# An antibody Fv against a Leuconostoc helix-turn-helix regulator

The starting design was an antibody Fv set against a helix-turn-helix transcriptional regulator from Leuconostoc suionicum, covering a short loop and the helices around it. Nothing here was measured: all structures and binding effects came from computational prediction.

Target sequence: MEIRFPIQLKKLRTGLSMSQEDIAGKLYISRQAVSRWESGDATPDMSNLIKLAEIFDCSLDTLVLGTEPKQDNIDDKIDKWWVAIPLVAILGGTIPDIIQAFK

Starting design: VH: QVQLQQSGPRLVRPSQTLSLTCAISGDSVSSRKIQWSWIRQSPSRGLEWLGRTFYILDWTNDYAVSVKSRITVNPDTSRNQFTLQLNSVTPEDTALYYCARIPAFPSPDKNHYWGQGTLVTVSS VL: QSALTQPASVSGSPGQSITISCTGTSSDIGDYDIITWYQQHPDKAPKVLLYYVNNRQSGVSSRFSGSKSGNTASLTISGLQAEDQADYHCSSLADDKYYVFGGGTKLTVL

The predicted pose of the binder on its target:
């Protein structure tokens, strides 16, 4: 896997039409820190990385690796569980109740 | 099936404030990764982006440099709308005004929607 | 100067392909992939055709495609049809967040 964070940061922020200064303002850091992240001269700590993922409403995989999360992973694991919808109807439960019983 | 419906006066006198409203149906003004923008169009300047409001952790407003000292764009979550106020208008502000929904890229909801347009004339 | 330059008009016959250019600088087109193309029929609001260089809006024909090379973005319309007669606009970012538009191109279908 290749780290693509500098490229992804610029892509995602310009996709929201946000400047480096706008991002820095949301994170309460300097614009220079964001500039160093995009040039590859520095990396964010985990706290800032999580805030960036929240700002962009994306996964860390998208932010760091440039990959889309595989929605089929959830579908592959959950498709058999959604077939248990008759069980939910019988017990009067909801999807959260089924997930909770899973734990 | 998002719709943007504009309202506001069509005639404004010089030095007064131009106020327009854009009502949203089929979406929320507080939707993540959606910019709510005002754009105007005139024969002399063509299409001109004026500013936006959008919700990123909190409300964020950005304005074009040419109007920054005179413009305000406000969300109204209780009425699911957003407004434009442009102070101290001159005849050069005469234009067809549009509101627009501009989603970020990439976004699960990638459709752009524009309001119907409001021709505003600034004249004595 | 961040204004984007488009030809004032282009024309083509039905079935032909035409290309409309949108030229800027490195600070507005060269550095960004946020290139949007709009179609505007008379008395109507602009309608987005393409965004992010070459992604088509839902419901837009595959006859519309886009590209970018250096400081120039291009809209190509293949298989021209009478209903393609309209004004075409481009937009990009300047300074990472300000949208700038081209002057527009009137397409005439002969």
């Amino acid at each position: 896997m290749e780290i693509r964070f500098p490229i992804q940061l610029k892509k995602l922020r310009t996709g929201l039409s946000m400047s480096q200064e706008d991002i820095a303002g949301k994170l309460y850091i300097s614009r220079q820190a964001v500039s160093r992240w995009e040039s590859g001269d520095a990396t964010p700590d985990m706290s800032n990385l999580i805030k960036l993922a929240e700002i962009f409403d994306c996964s860390l995989d998208t932010l760091v690796l440039g990959t889309e999360p595989k929605q089929d992973n959830i579908d592959d694991k959950i498709d058999k569980w959604w077939v248990a919808i008759p069980l939910v109807a019988i017990l009067g439960g909801t999807i959260p109740d089924i997930i909770q019983a899973f734990k | 099936q998002v719709q943007l419906q504009q309202s506001g006066p069509r005639l404004v006198r010089p030095s007064q404030t131009l106020s327009l409203t854009c009502a949203i149906s089929g979406d929320s003004v507080s939707s993540r990764k959606i910019q709510w923008s005002w754009i105007r169009q005139s024969p002399s300047r063509g299409l001109e982006w004026l500013g936006r409001t959008f919700y990123i952790l909190d409300w964020t407003n950005d304005y074009a440099v040419s109007v920054k000292s005179r413009i305000t764009v406000n969300p109204d979550t209780s009425r699911n709308q957003f407004t434009l106020q442009l102070n101290s208008v001159t005849p050069e502000d005469t234009a067809l005004y549009y509101c627009a929904r501009i989603p970020a890229f990439p976004s699960p909801d990638k459709n752009h929607y524009w309001g119907q347009g409001t021709l505003v004339t600034v004249s004595s | 100067q961040s204004a984007l330059t488009q030809p004032a008009s282009v024309s083509g016959s039905p079935g032909q392909s035409i290309t409309i250019s949108c030229t800027g600088t490195s600070s507005d087109i060269g550095d960004y992939d946020i290139i949007t193309w709009y179609q505007q029929h008379p008395d109507k609001a602009p309608k987005v055709l393409l965004y992010y260089v070459n992604n088509r809006q839902s419901g837009v024909s595959s006859r519309f495609s886009g590209s970018k090379s250096g400081n120039t973005a291009s809209l190509t319309i293949s298989g021209l049809q009478a209903e393609d007669q309209a004004d075409y606009h481009c937009s990009s970012l300047a300074d990472d967040k300000y949208y700038v538009f081209g002057g527009g191109t009137k397409l005439t279908v002969l």

H: and L: mark the binder's heavy and light chains, and residues without a prefix belong to the target. Numbering is sequential along each chain and follows no antibody scheme.

The light chain lay over target Thr14 and Ser17, with salt bridges from L:Asp96 to Arg13 and from L:Lys97 to Asp22. CDR-H3 covered Leu12, Gly15 and Leu16, CDR-H2 reached Lys26 and Ile55, and CDR-H1 met the helix end running from Glu54 to Asp57. This design was the first reference, meaning the best design so far, from which each candidate was made and against which it was compared.

## CDR-L3 and the neighbouring loops

The short version for L:Tyr52Met + L:Asp96Glu + L:Lys97Tyr: likely worse binding. In the reference, L:Tyr52 rested against target Lys11, and the other edited residues formed the salt bridges. Glutamate keeps the negative charge but lengthens its reach, while tyrosine has no positive charge to offer Asp22. The candidate had no reliable pose, so disturbed charge pairing was only a possible cause.

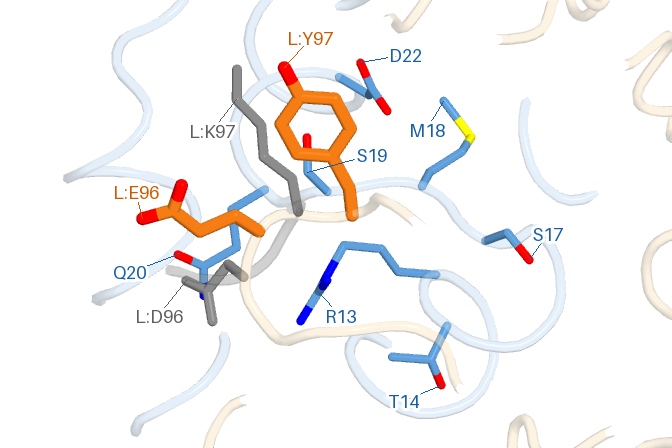
L:Asp96Glu and L:Lys97Tyr near target Arg13, Ser19 and Asp22, with old side chains gray, new ones orange and target residues blue. Dashes in these pictures mark polar contacts in a single prediction; the text goes by what most predictions agree on, which may be fewer bonds.

Predicted affinity class for H:Lys33Leu + L:Asp96Arg: severely compromised. H:Lys33 had touched target Leu16, Phe56 and Asp57 and hydrogen-bonded to the Phe56 backbone, which a leucine side chain cannot do. L:Arg96 would also bring a positive charge toward Arg13. Either could have hurt, but the complex was too uncertain to tell.

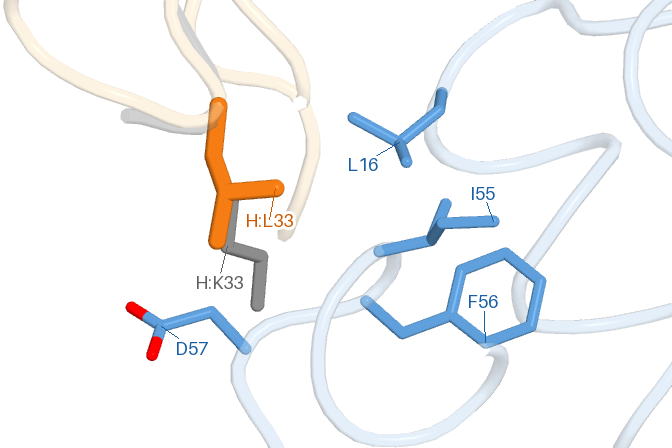
H:Lys33Leu laid onto the earlier design's pose, beside target Leu16, Phe56 and Asp57.

Note on H:Ser30Thr + H:Phe54Ser + L:Tyr99Phe: predicted binding went up, and this candidate became the reference. H:Thr30, like the serine before it, made no lasting contact. H:Ser54 gave up a faint touch on target Leu16 and Met18, and L:Phe99 lacked the hydroxyl that had bonded to Ser17. H:Arg52 and H:Ile56 also lost contact with Leu16. These losses did not explain the gain.

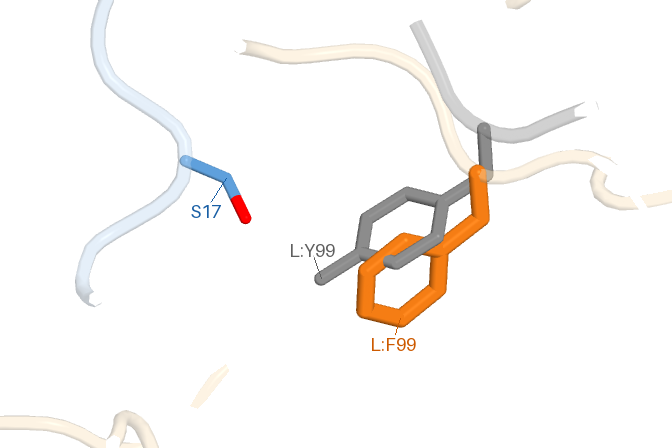
L:Tyr99Phe beside target Ser17.

Applied to the new reference, L:Leu93Met + L:Lys97Glu was predicted to be highly detrimental to binding. L:Leu93 had lain against target Thr14 and Ser17, and L:Lys97 had paired with Asp22. No dependable pose emerged. Repulsion between the new glutamate and Asp22 was plausible, although the methionine could also have contributed.

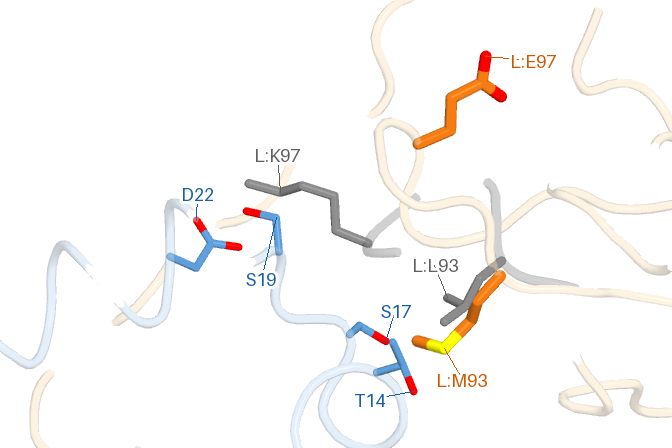
L:Leu93Met and L:Lys97Glu laid onto the earlier design's pose, with target Thr14, Ser17 and Asp22.

Benchmarked against the reference, H:Leu57Tyr + L:Leu93Ala + L:Asp96Ser ranked far lower for predicted binding. A larger ring replaced the leucine lying on target Glu54 and Ile55, alanine shortened the side chain over Thr14, and serine removed the charge facing Arg13. The Fv could not be placed with confidence, and the separate costs remained unknown.

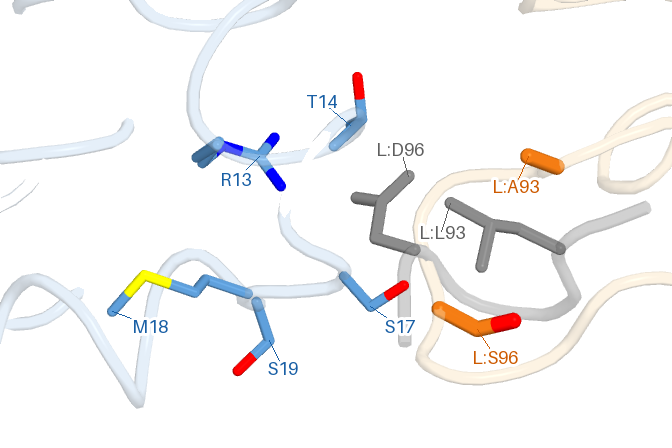
L:Asp96Ser and L:Leu93Ala near target Arg13, Thr14, Ser17 and Ser19.

## Around target Gly15 to Ser19

H:Gln35His + H:Phe105Pro in the binder: likely on par with the reference, which was kept. Histidine retained the hydrogen bond to the target Leu16 backbone but lost that to Ser17. Proline, which has no backbone NH, leaned on Gly15 where phenylalanine had made a main-chain hydrogen bond. Packing from H:Ile56 to Met18 and from H:Pro106 to Leu12 also disappeared, without an evident net cost.

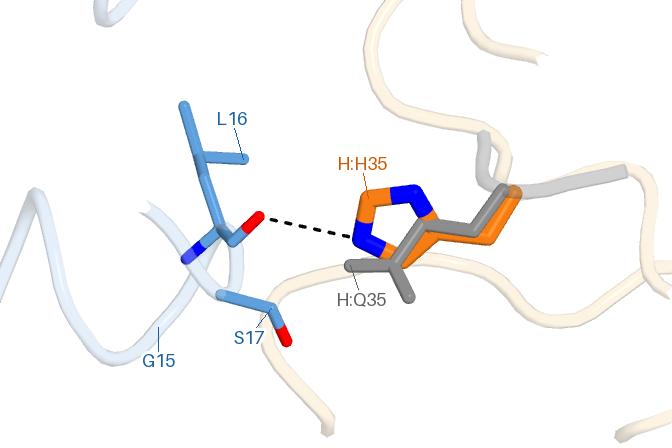
H:Gln35His beside target Gly15, Leu16 and Ser17.

The short version for H:Arg52Ser + H:Ile56Tyr + L:Asp96Tyr: likely much worse binding. H:Arg52 had bonded to the target Ser17 backbone, while H:Ile56 had contacted Met18 and bonded to Lys26 through its own backbone. Serine probably could not match arginine's reach, and L:Tyr96 could not form a salt bridge with Arg13. There was no trustworthy pose in which to check either idea.

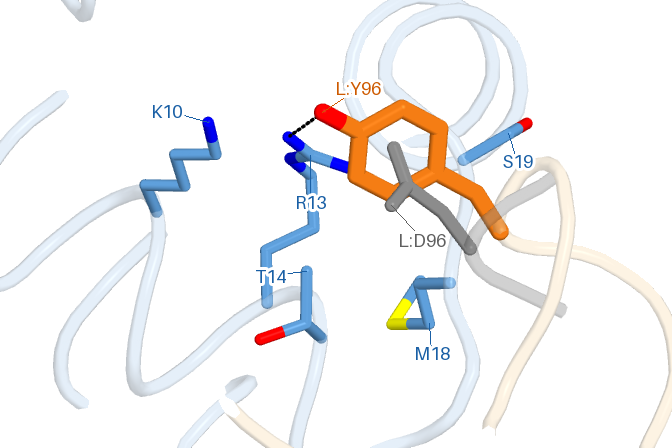
L:Asp96Tyr with target Arg13, Met18 and Ser19.

Expected affinity class for L:Leu93Gly + L:Asp96Leu: severely compromised. Glycine removed the side chain that had covered target Thr14 and Ser17 and may have loosened CDR-L3. Leucine resembles aspartate in shape but offers Arg13 no opposite charge. The binding mode was again unresolved.

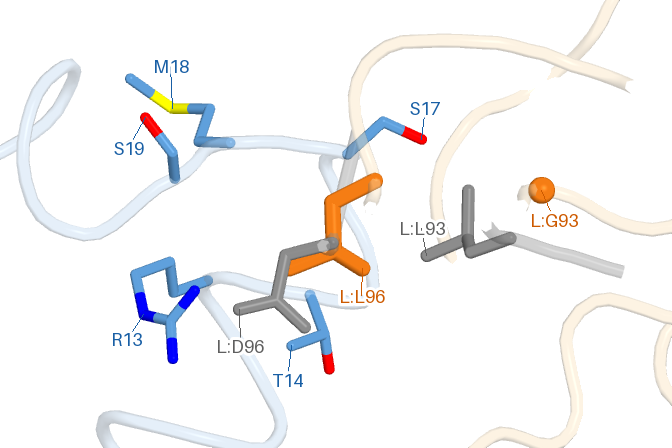
L:Asp96Leu and L:Leu93Gly near target Arg13, Thr14 and Ser17.

Note on H:Ala104His + H:Phe105Ser + L:Leu93Asn: computed binding went down sharply. The original residues had met target Leu16, the Gly15 backbone, and Thr14 with Ser17, respectively. Each nonpolar side chain became polar, and histidine may have crowded Leu16, but no convincing complex was available to confirm this.

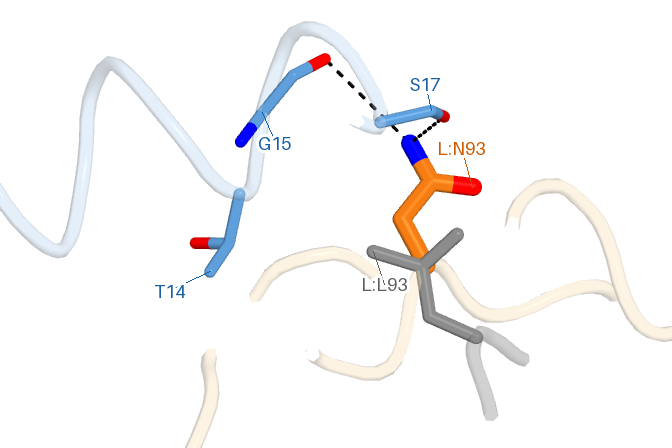
L:Leu93Asn beside target Thr14, Gly15 and Ser17.

## CDR-H3 and the light-chain side

Applied to the reference, H:Ser107Tyr + L:Asp31Gly was predicted to benefit binding, and both edits were carried forward. H:Ser107 had made no stable contact, whereas tyrosine reached target Leu12, Leu16 and Phe56 and hydrogen-bonded to the Phe56 backbone. L:Gly31 lost only a glancing contact with Lys10. The pose shifted, L:Lys97 settled against Ser19, and H:Lys33 lost its bond to Phe56. Covering the hydrophobic patch was a reasonable explanation, though neither edit was tried alone.

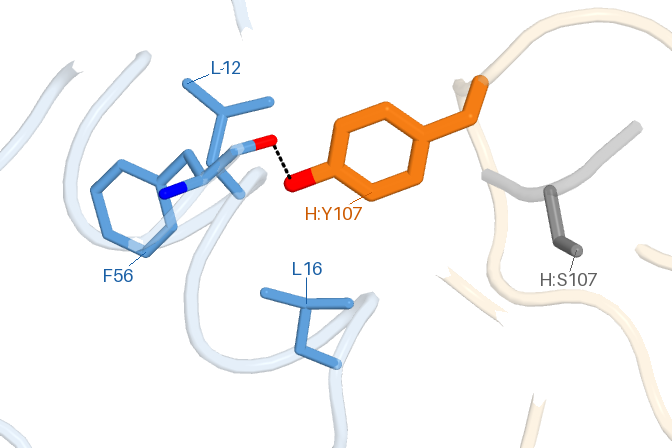
H:Ser107Tyr with target Leu12, Leu16 and Phe56.

Benchmarked against this reference, H:Gln35His + L:Leu93Met + L:Lys97Glu ranked far lower for modelled binding. The replaced residues had contacted target Leu16 and Ser17, Thr14, and Ser19 and Asp22, respectively, and their successors could not be reliably positioned. The light-chain pair had already fared badly, while H:His35 had appeared in a neutral candidate, so suspicion fell mainly on the pair.

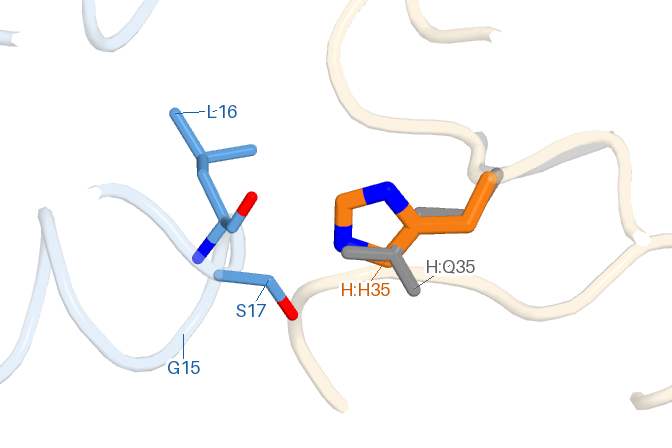
H:Gln35His laid onto the earlier design's pose, near target Gly15, Leu16 and Ser17.

L:Asp96Tyr + L:Phe99Tyr in the Fv: likely a far poorer binder than the reference. L:Tyr96 lay against target Met18 and Ser19, but the Arg13 salt bridge was gone. The restored L:Tyr99 only grazed Ser17 and did not recover its original hydrogen bond. H:Arg52 lost its bond to Ser17, H:Ile56 its packing on Met18, and L:Lys97 its packing on Ser19. Aromatic contact appeared to be a poor substitute for the charge pair.

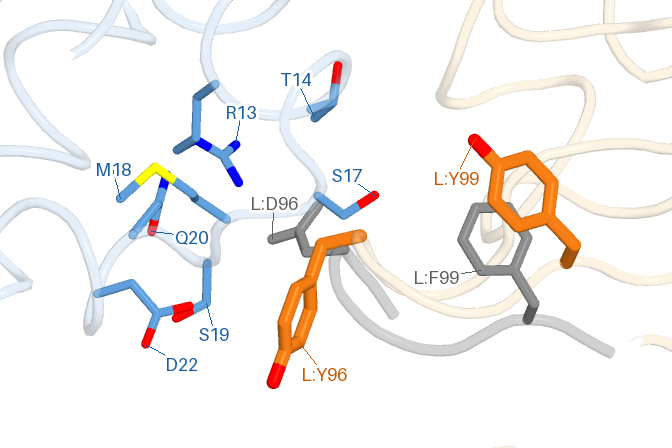
L:Asp96Tyr and L:Phe99Tyr near target Arg13, Ser17, Met18 and Ser19.

## The heavy chain over target Leu16 and Phe56

The short version for H:Lys33Asn + H:Asn111Asp: likely better binding, making this candidate the reference. By then H:Lys33 had been engaging target Asp57 through packing, a salt bridge and a hydrogen bond to its backbone. The shorter asparagine instead sat against Leu16 and bonded to the Phe56 backbone, and H:Tyr107 gained contact with Pro69. An amide may suit the exposed backbone at this helix end. H:Asp111 made no persistent contact, but an indirect contribution could not be excluded.

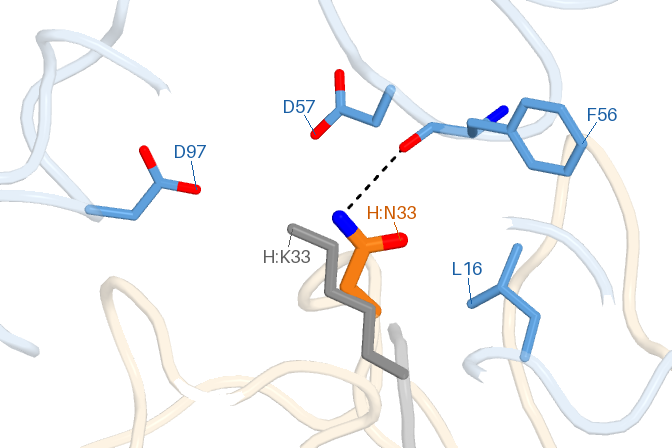
H:Lys33Asn beside target Leu16, Phe56 and Asp57.

Predicted affinity class for H:Phe105Ile + H:Tyr107Asp: compromised. In this reference, H:Phe105 covered target Leu12, Gly15 and Leu16, and H:Tyr107 touched Pro69. Isoleucine made only a main-chain hydrogen bond to Gly15, and aspartate found no steady partner. The lost aromatic packing probably outweighed that bond and a regained contact between L:Leu93 and Ser17.

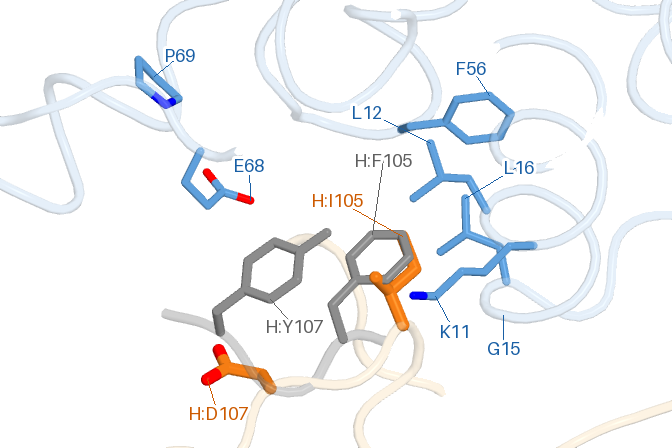
H:Phe105Ile and H:Tyr107Asp with target Leu12, Gly15, Leu16 and Pro69.

Note on H:Gly26Ser + H:Ile56Leu: predicted binding fell steeply. Leucine kept contact with target Met18 and added Leu16, but the bond from its backbone to Lys26 was absent. Neither H:Gly26 nor H:Ser26 held on to the target. Isoleucine's beta branch may have positioned CDR-H2, or glycine may have allowed a CDR-H1 shape that serine disfavors. The contacts alone hardly explained so large a drop.

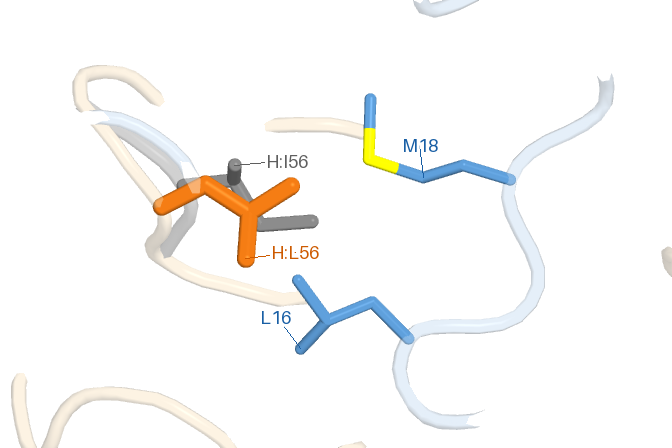
H:Ile56Leu near target Leu16 and Met18, with the old binder laid onto the new pose.

Applied to the reference, H:Arg32Ser + H:Tyr107Ser + L:Leu93Phe was predicted to be strongly detrimental to binding. H:Arg32 had bonded to the backbone of target Glu54 and Ile55 and lain against Asp57, while H:Tyr107 had reached Pro69. Neither serine kept those contacts. H:Asn33 and H:Gln35 also lost their bonds to the target backbone, and H:Phe105 left Leu12. L:Phe93 held Thr14 and added Ser17, and new hydrogen bonds formed to Gly15 and Gln20, but these gains apparently could not offset the heavy-chain losses.

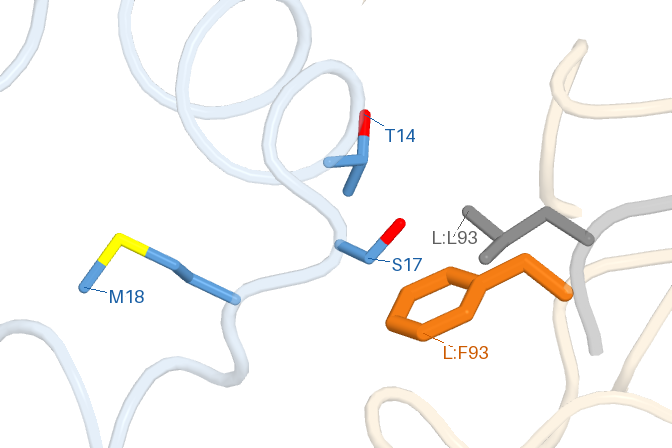
L:Leu93Phe beside target Thr14, Ser17 and Met18.

## The whole interface

The best design carried H:Ser30Thr + H:Lys33Asn + H:Phe54Ser + H:Ser107Tyr + H:Asn111Asp + L:Asp31Gly + L:Tyr99Phe. It was predicted to bind far better than the start, with a confidently modelled interface.

Final design: VH: QVQLQQSGPRLVRPSQTLSLTCAISGDSVTSRNIQWSWIRQSPSRGLEWLGRTSYILDWTNDYAVSVKSRITVNPDTSRNQFTLQLNSVTPEDTALYYCARIPAFPYPDKDHYWGQGTLVTVSS VL: QSALTQPASVSGSPGQSITISCTGTSSDIGGYDIITWYQQHPDKAPKVLLYYVNNRQSGVSSRFSGSKSGNTASLTISGLQAEDQADYHCSSLADDKYFVFGGGTKLTVL

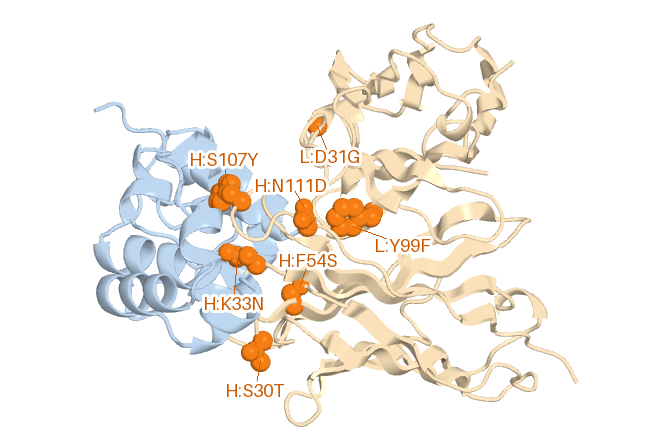
The final complex, with the target pale blue, the binder pale orange and side chains that differ from the start as orange spheres.

Because edits always came in groups, preferences at single positions remained inferences. On the light chain, the predictions favored aspartate at L:96 facing target Arg13, lysine at L:97 facing Asp22, and leucine at L:93, which covered Thr14 alongside L:Tyr32 and L:Ile34. Every candidate that altered L:93, L:96 or L:97 ranked lower.

On the heavy chain, they favored nonpolar cover for the target patch around Leu12, Leu16 and Pro69, supplied by a small H:Ala104 and aromatic H:Phe105 and H:Tyr107, although proline at H:105 was tolerated in one earlier combination. Aliphatic H:Ile56 and H:Leu57 met Met18 and Ile55. Hydrogen-bonding side chains at H:Arg32, H:Asn33, H:Gln35 and H:Arg52 held the exposed target backbone near the helix ends.

The predictions argued against removing or reversing the CDR-L3 charges, replacing the hydrophobic contacts with polar residues, shortening the arginines that reached the backbone, and assuming that a swap as mild as isoleucine to leucine would be harmless.